# Reading an Interface Through Its Mutations: A Minibinder Against Calpastatin

The target was Calpastatin from Sphingomonadales; the sequence shown may be one domain of it.

Target sequence: MARLERFLDAQRRIYPQALAELRAGDKRSHWMWFIFPQIAGLGRSETARFYAIADLAEAREYLAHPVLGPRLEECTGAMLEWAGKRSAPAILGEVDALKFRSSMTLFEAAGGSERFARGIEAFCGNHRDARTLERIGGTPDASALES

Starting binder sequence: SEMERLFERAVARLRREGLNPAELDNLLHPTFYRYLLSRFREYYAQGIARFGDEDAAFEFATRAIQ

Nothing here was measured: the structures were predicted, and the effect of each mutation was inferred from how a structure prediction model rated the interface.

## The loop and the start of helix 3

Trial 1 made p.His29Arg and p.Pro30His in the starting design, the first baseline. Binder His29, in the loop before helix 3, lay against target Ala10. Pro30, where the helix begins, only grazed target Asp9. What the pair did, basically, was reduce predicted binding by a wide margin, so the baseline stayed as it was. Arg29 formed a salt bridge with Asp9 but also sat near Arg13, another positive charge, and His30 held no steady contact. The whole pose shifted, and binder Glu23 lost its hydrogen bond to target Ser45. Probably the new salt bridge did not repay that disturbance.

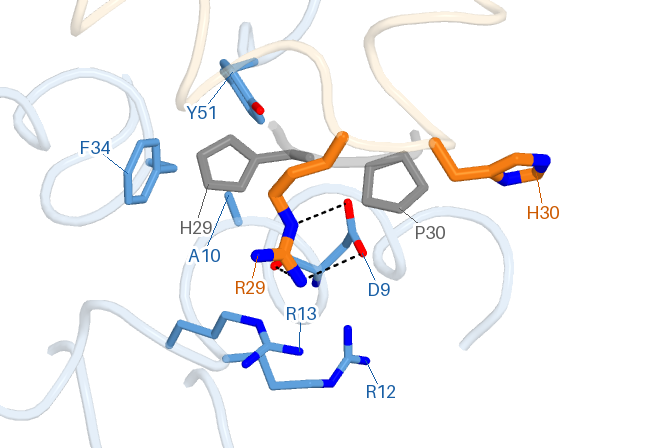
Close-up of p.His29Arg and p.Pro30His near target Asp9, Ala10 and Arg13, with old side chains gray, new ones orange and target residues blue. The close-ups each come from a single predicted structure, whose polar contacts are dashed; the text follows the consensus of the predictions, so the two can differ.

## Helix 3 against Glu46, Thr47 and Phe50

Trial 2 combined p.Tyr35Phe and p.Arg39Asn, both on binder helix 3. Tyr35 hydrogen-bonded to target Glu46 and lay against Glu46 and Phe50. Arg39 made a salt bridge with Glu46, though target Arg49 was close by. Per the model, the pair probably lowered affinity for the target, and severely; neither mutation was kept. No reliable pose emerged, so new contacts could not be read. Phenylalanine lacks tyrosine's hydroxyl and asparagine lacks arginine's charge, so weaker pairing with Glu46 is a likely reason, with the two shares unseparated.

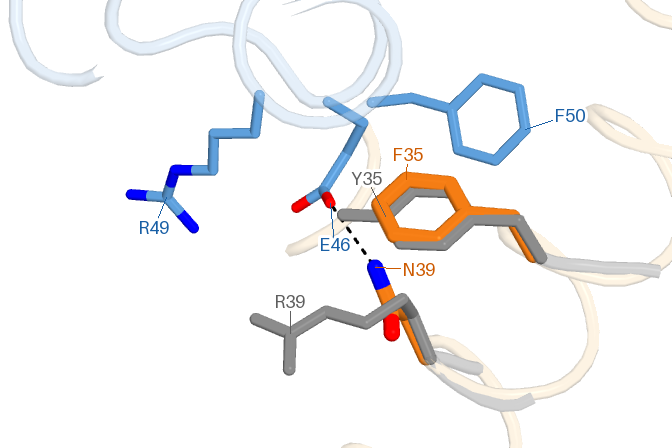
Close-up of p.Tyr35Phe and p.Arg39Asn near target Glu46, Arg49 and Phe50.

Trial 3 made p.Pro21Glu and p.Phe32Tyr. Pro21, on helix 2, had no steady target contact; Phe32, on helix 3, lay against target Thr47 and Phe50. Binding-wise, the double variant was predicted to be improved, and both mutations entered the baseline. Glu21 still touched nothing on the target. Tyr32 kept both of the old contacts, and its side chain added hydrogen bonds to Thr47, one of them to the backbone. That added polar pairing is the likelier source of the gain, but Glu21 was never tested apart from it.

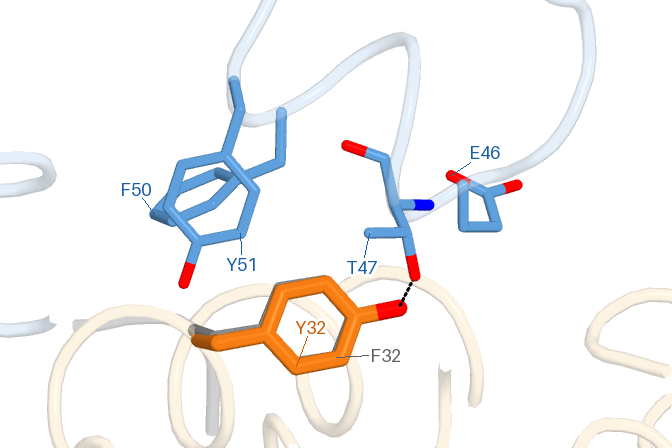
Close-up of p.Phe32Tyr near target Glu46, Thr47, Phe50 and Tyr51.

Trial 4 tested p.Tyr35Lys alone. Tyr35 still had its hydrogen bond to Glu46 and its contact with Phe50. Once the mutation was made, the binder was predicted to grip the target far more loosely than the baseline did, and Tyr35 was retained. Again the model settled on no dependable pose. Lysine could in principle attract the negative Glu46, but it has no aromatic ring to place against Phe50, which may be why charge alone was not enough.

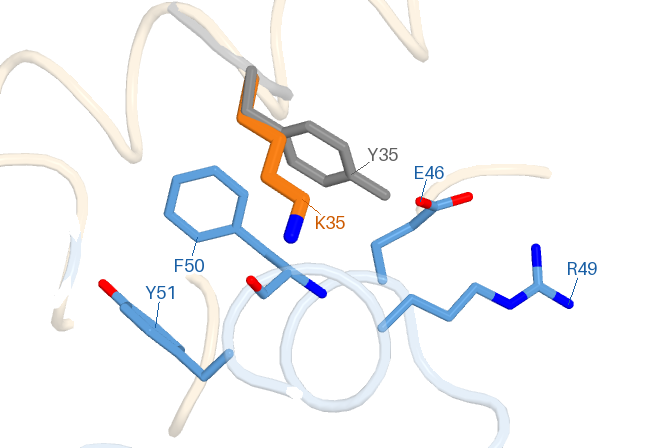
Close-up of p.Tyr35Lys, laid onto the earlier design's pose, near target Glu46, Arg49, Phe50 and Tyr51.

## Helix 2 beside Trp33 and Thr47

Trial 5 made p.Glu23Gln. In the baseline, Glu23 on helix 2 touched target Trp33 and Thr47 and hydrogen-bonded to Ser45. Against the target, the mutation made for a much worse binder by prediction, and it was dropped. Gln23 kept no steady contact, although neighboring Asn26 gained a hydrogen bond to Thr47. Glutamine is nearly the same size as glutamate but uncharged, so the negative charge itself probably mattered here.

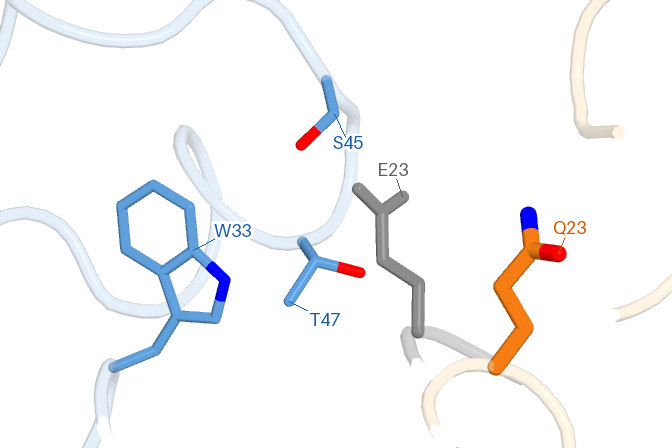
Close-up of p.Glu23Gln near target Trp33, Ser45 and Thr47.

Trial 6 paired p.Glu23Gln with p.Tyr32Phe. Glu23 had the contacts just described, and Tyr32 held Thr47 through hydrogen bonds while lying against Thr47 and Phe50. What the pair did, basically, was reduce predicted binding, again by a large amount, and the baseline was unchanged. Gln23 was once more without steady contact, and Phe32 kept its packing but lost the hydrogen bonds. Since p.Glu23Gln alone had already been very costly, this trial cannot show how much p.Tyr32Phe added.

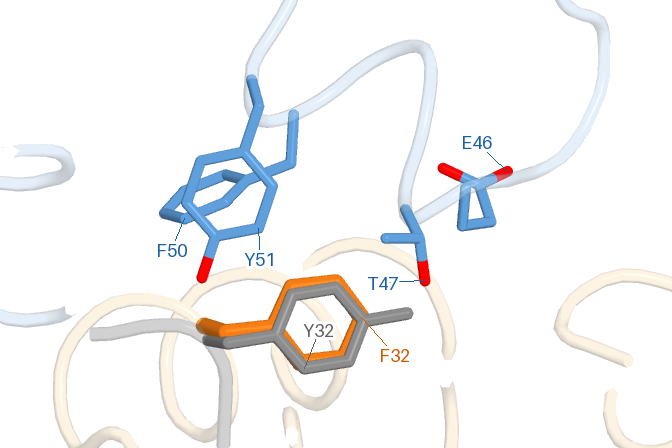
Close-up of p.Tyr32Phe near target Glu46, Thr47, Phe50 and Tyr51.

Trial 7 made p.Asn26Met and p.Tyr32Phe. Asn26, on helix 2, came only lightly near Trp33, Phe34, Thr47 and Tyr51; Tyr32 had its bonds to Thr47. Per the model, the pair probably lowered affinity for the target, a plain loss rather than a severe one, and neither was carried forward. Met26 pressed against all four of those residues and His30 as well, while Phe32 gained Tyr51 but gave up its hydrogen bonds. More greasy contact apparently did not make up for the lost polar pairing, though the two effects were not separated.

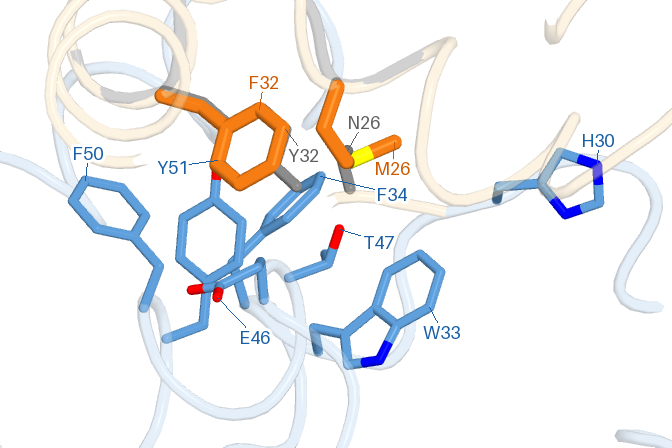
Close-up of p.Asn26Met and p.Tyr32Phe near target His30, Trp33, Phe34, Thr47 and Tyr51.

## The far part of helix 3, and helix 4

Trial 8 made p.Ile48Val on helix 3 and p.Glu54Arg on helix 4. Neither old residue had a steady target contact. Binding-wise, the double variant was predicted to be improved, and both mutations joined the baseline. Neither new residue touched the target either, so the contacts do not explain the gain, and it cannot be assigned to one mutation.

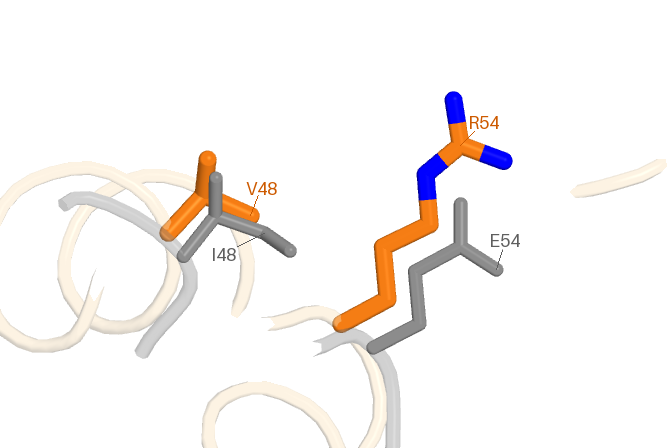
Close-up of p.Ile48Val and p.Glu54Arg, with no target residue close enough to be drawn.

## The loop by Ala10 and Phe34, with its helical neighbors

Trial 9 made p.His29Tyr. His29 still lay against Ala10 alone. Once the mutation was made, the binder was predicted to grip the target more tightly than the previous baseline did, and Tyr29 was kept. It held Ala10 and also reached Phe34, while Asn26 gained a hydrogen bond to Tyr51. The larger aromatic ring, able to touch both residues, is a reasonable explanation.

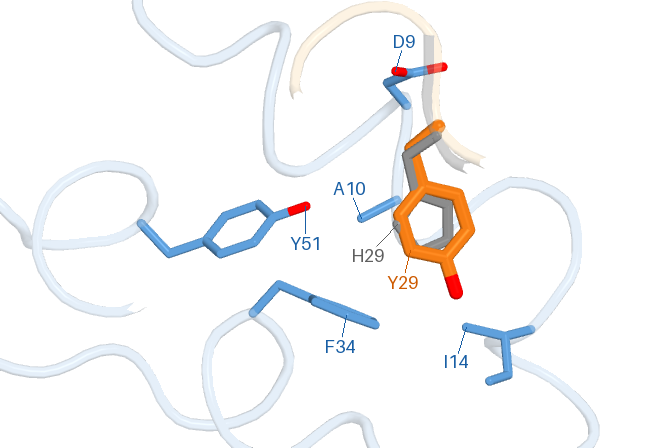
Close-up of p.His29Tyr near target Asp9, Ala10, Ile14, Phe34 and Tyr51.

Trial 10 combined p.Asn26Ser and p.Tyr29Phe. Asn26 now touched Trp33 and Tyr51 and hydrogen-bonded to Tyr51; Tyr29 lay against Ala10 and Phe34. Against the target, the pair made for a far worse binder by prediction, and the baseline stood. Ser26 merely skimmed Phe34 and Tyr51, whereas Phe29 kept its partners and added Ile14. The contacts therefore point toward the shorter serine as the problem, but loss of the Tyr29 hydroxyl cannot be excluded.

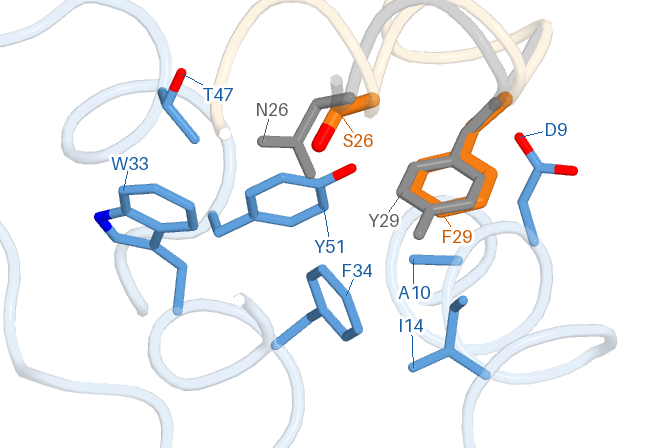
Close-up of p.Asn26Ser and p.Tyr29Phe near target Ala10, Ile14, Trp33, Phe34 and Tyr51.

Trial 11 made p.Ala12Glu and p.Tyr29His. Ala12, on helix 1, had no steady target contact; Tyr29 touched Ala10 and Phe34. What the pair did, basically, was reduce predicted binding, by a plain margin, and it was set aside. Glu12 touched nothing, His29 reached only Ala10, and Asn26 lost its bond to Tyr51. The smaller ring's failure to reach Phe34 probably contributed, though Glu12 was not tested alone.

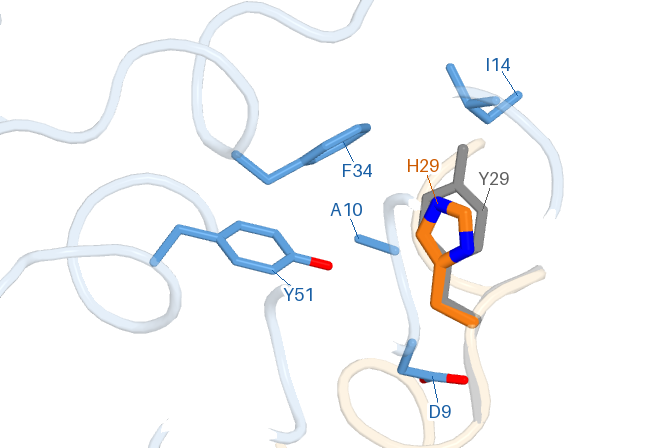
Close-up of p.Tyr29His near target Asp9, Ala10, Ile14, Phe34 and Tyr51.

Trial 12 made p.Leu28Ala. Leu28, on helix 2, came only marginally near target Arg13. Per the model, the mutation probably did not alter affinity for the target, and the baseline kept Leu28. Ala28 had no steady contact, and the Asn26 bond to Tyr51 disappeared. Leu28 had little contact to lose, which fits the small effect.

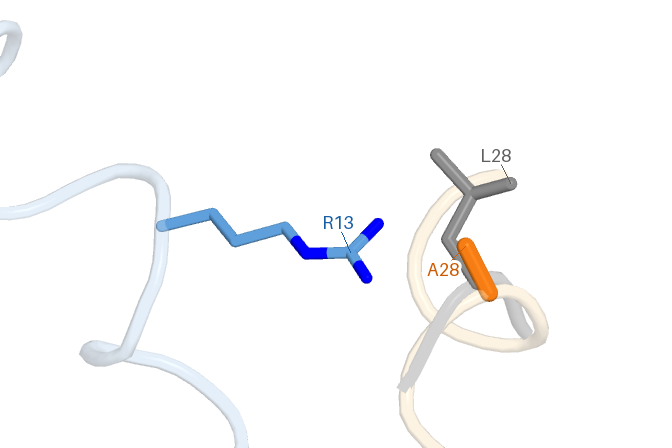
Close-up of p.Leu28Ala near target Arg13.

Trial 13 combined p.Tyr29Met and p.Tyr35His. Tyr29 touched Ala10 and Phe34; Tyr35 bonded to Glu46 and lay against Phe50. Binding-wise, the double variant was predicted to be severely impaired, and both tyrosines remained. With no trustworthy pose, no new contacts could be assigned. Both changes removed a tyrosine that spanned two target residues, a plausible but unseparated cause.

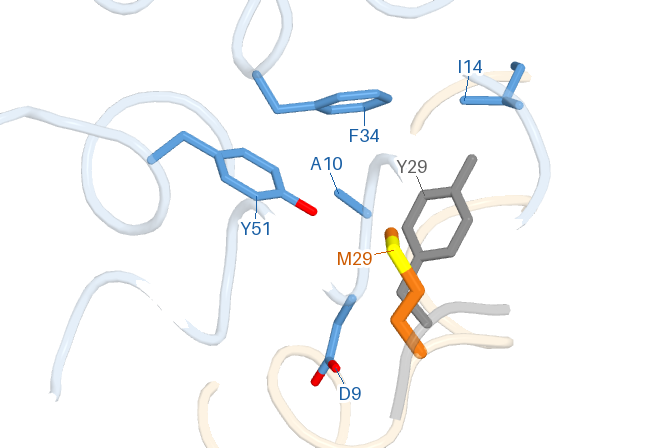
Close-up of p.Tyr29Met near target Asp9, Ala10, Ile14, Phe34 and Tyr51.

Trial 14 made p.Glu23Asp and p.Tyr29Ser. Glu23 now touched Trp33 and Thr47, without the earlier bond to Ser45; Tyr29 lay against Ala10 and Phe34. Once both were made, the binder was predicted to grip the target far more loosely than the baseline did, and neither was adopted. Asp23 kept Thr47 but lost Trp33. Ser29 hydrogen-bonded to Asp9 but lost its packing, and nearby contacts from Asn26 and Thr31 also went. Both replacements were shorter, which probably left gaps.

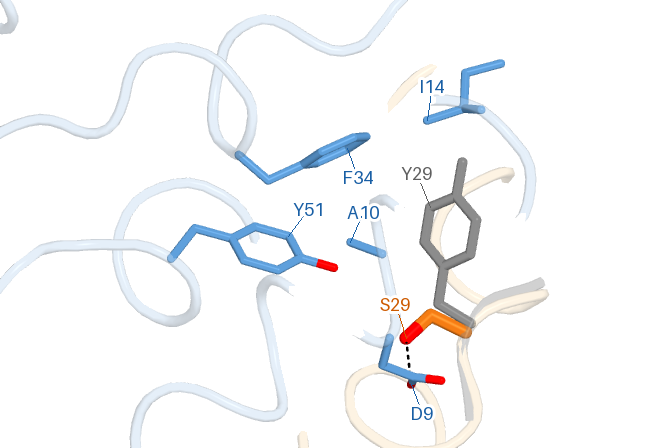
Close-up of p.Tyr29Ser near target Asp9, Ala10, Ile14, Phe34 and Tyr51.

Trial 15 made p.Glu23Phe alone, replacing the same contacts with Trp33 and Thr47. Against the target, it made for a much worse binder by prediction, and Glu23 stayed. Phe23 only brushed Thr47, Thr31 lost Phe50, and Tyr32 lost its bond to the Thr47 backbone. A bulky, uncharged ring was probably a poor fit for a place that had suited a flexible acid.

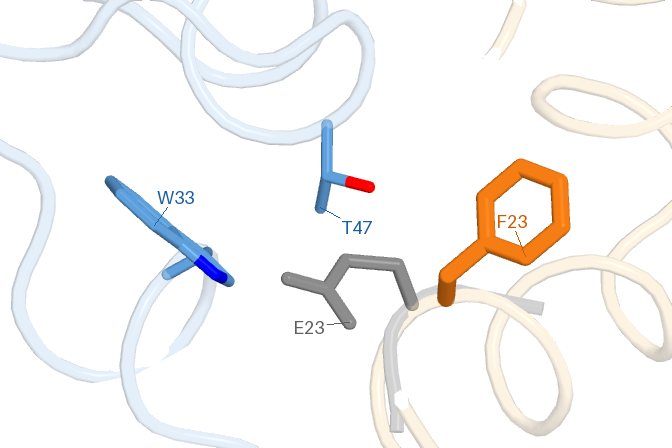
Close-up of p.Glu23Phe near target Trp33 and Thr47.

Trial 16 made p.Tyr29Val and p.Thr31Ser. Tyr29 touched Ala10 and Phe34. Thr31, on helix 3, lay against target Arg6, Asp9 and Phe50 and bonded to Asp9 through both its backbone and its side chain. What the pair did, basically, was reduce predicted binding, plainly but not drastically, and the baseline was kept. Val29 touched Asp9 and Ala10 but not Phe34; Ser31 kept its side-chain bond to Asp9 but lost the backbone bond, Arg6 and Phe50. Reduced side-chain bulk at both positions is a likely shared reason.

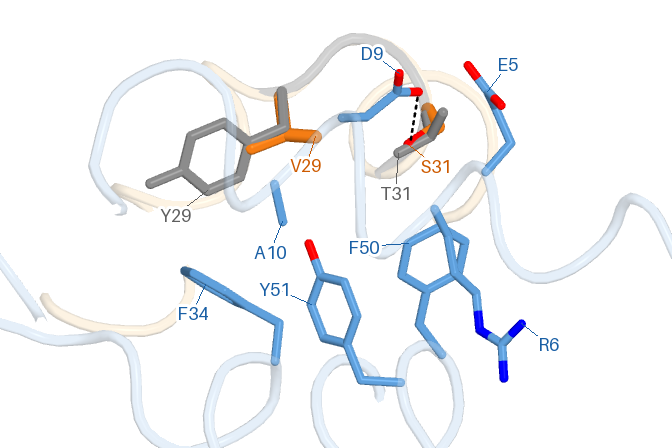
Close-up of p.Tyr29Val and p.Thr31Ser near target Arg6, Asp9, Ala10, Phe34 and Phe50.

The overall best was the design from trial 9, carrying p.Pro21Glu, p.His29Tyr, p.Phe32Tyr, p.Ile48Val and p.Glu54Arg. It was predicted to bind far better than the start.

Final binder sequence: SEMERLFERAVARLRREGLNEAELDNLLYPTYYRYLLSRFREYYAQGVARFGDRDAAFEFATRAIQ

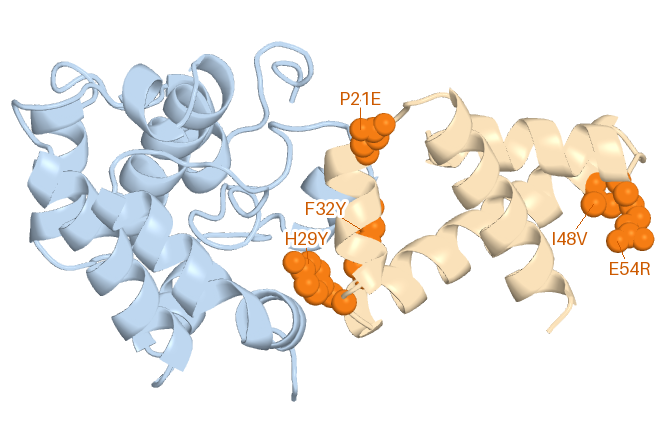
The whole final complex, with the target pale blue, the binder pale orange and the side chains that differ from the start shown as orange spheres.

## What this target wants from a binder

The predictions favored tyrosine at three binder positions. At 35, a ring against Phe50 and a hydroxyl for Glu46 served together; every replacement was severely worse, though only lysine was tested alone. At 32, tyrosine was favored over phenylalanine for its bonds to Thr47, although the two were always compared alongside another mutation. At 29, a broad ring reaching Ala10 and Phe34 did best. Tyrosine beat histidine there on its own, while the other replacements came with partners.

Position 23 favored glutamate: glutamine and phenylalanine each failed badly alone, and aspartate did so in company. All three lost Trp33, so both charge and reach seem to count. Thr31 suited Asp9, and Arg39 suited Glu46, but each was changed only within a pair. Asn26 likewise appeared better than serine or methionine, with the same doubt. Leu36 and Tyr43 also met Glu46, and Ala22 met His30, but none was tested.

What the predictions advise against is trading polar pairing for grease at 32, shortening side chains at 23 or 29, and adding positive charge near Arg13 if it disturbs the pose. Position 28 looked tolerant. The gain from changes at 48 and 54 is a reminder that contacts alone do not explain every prediction.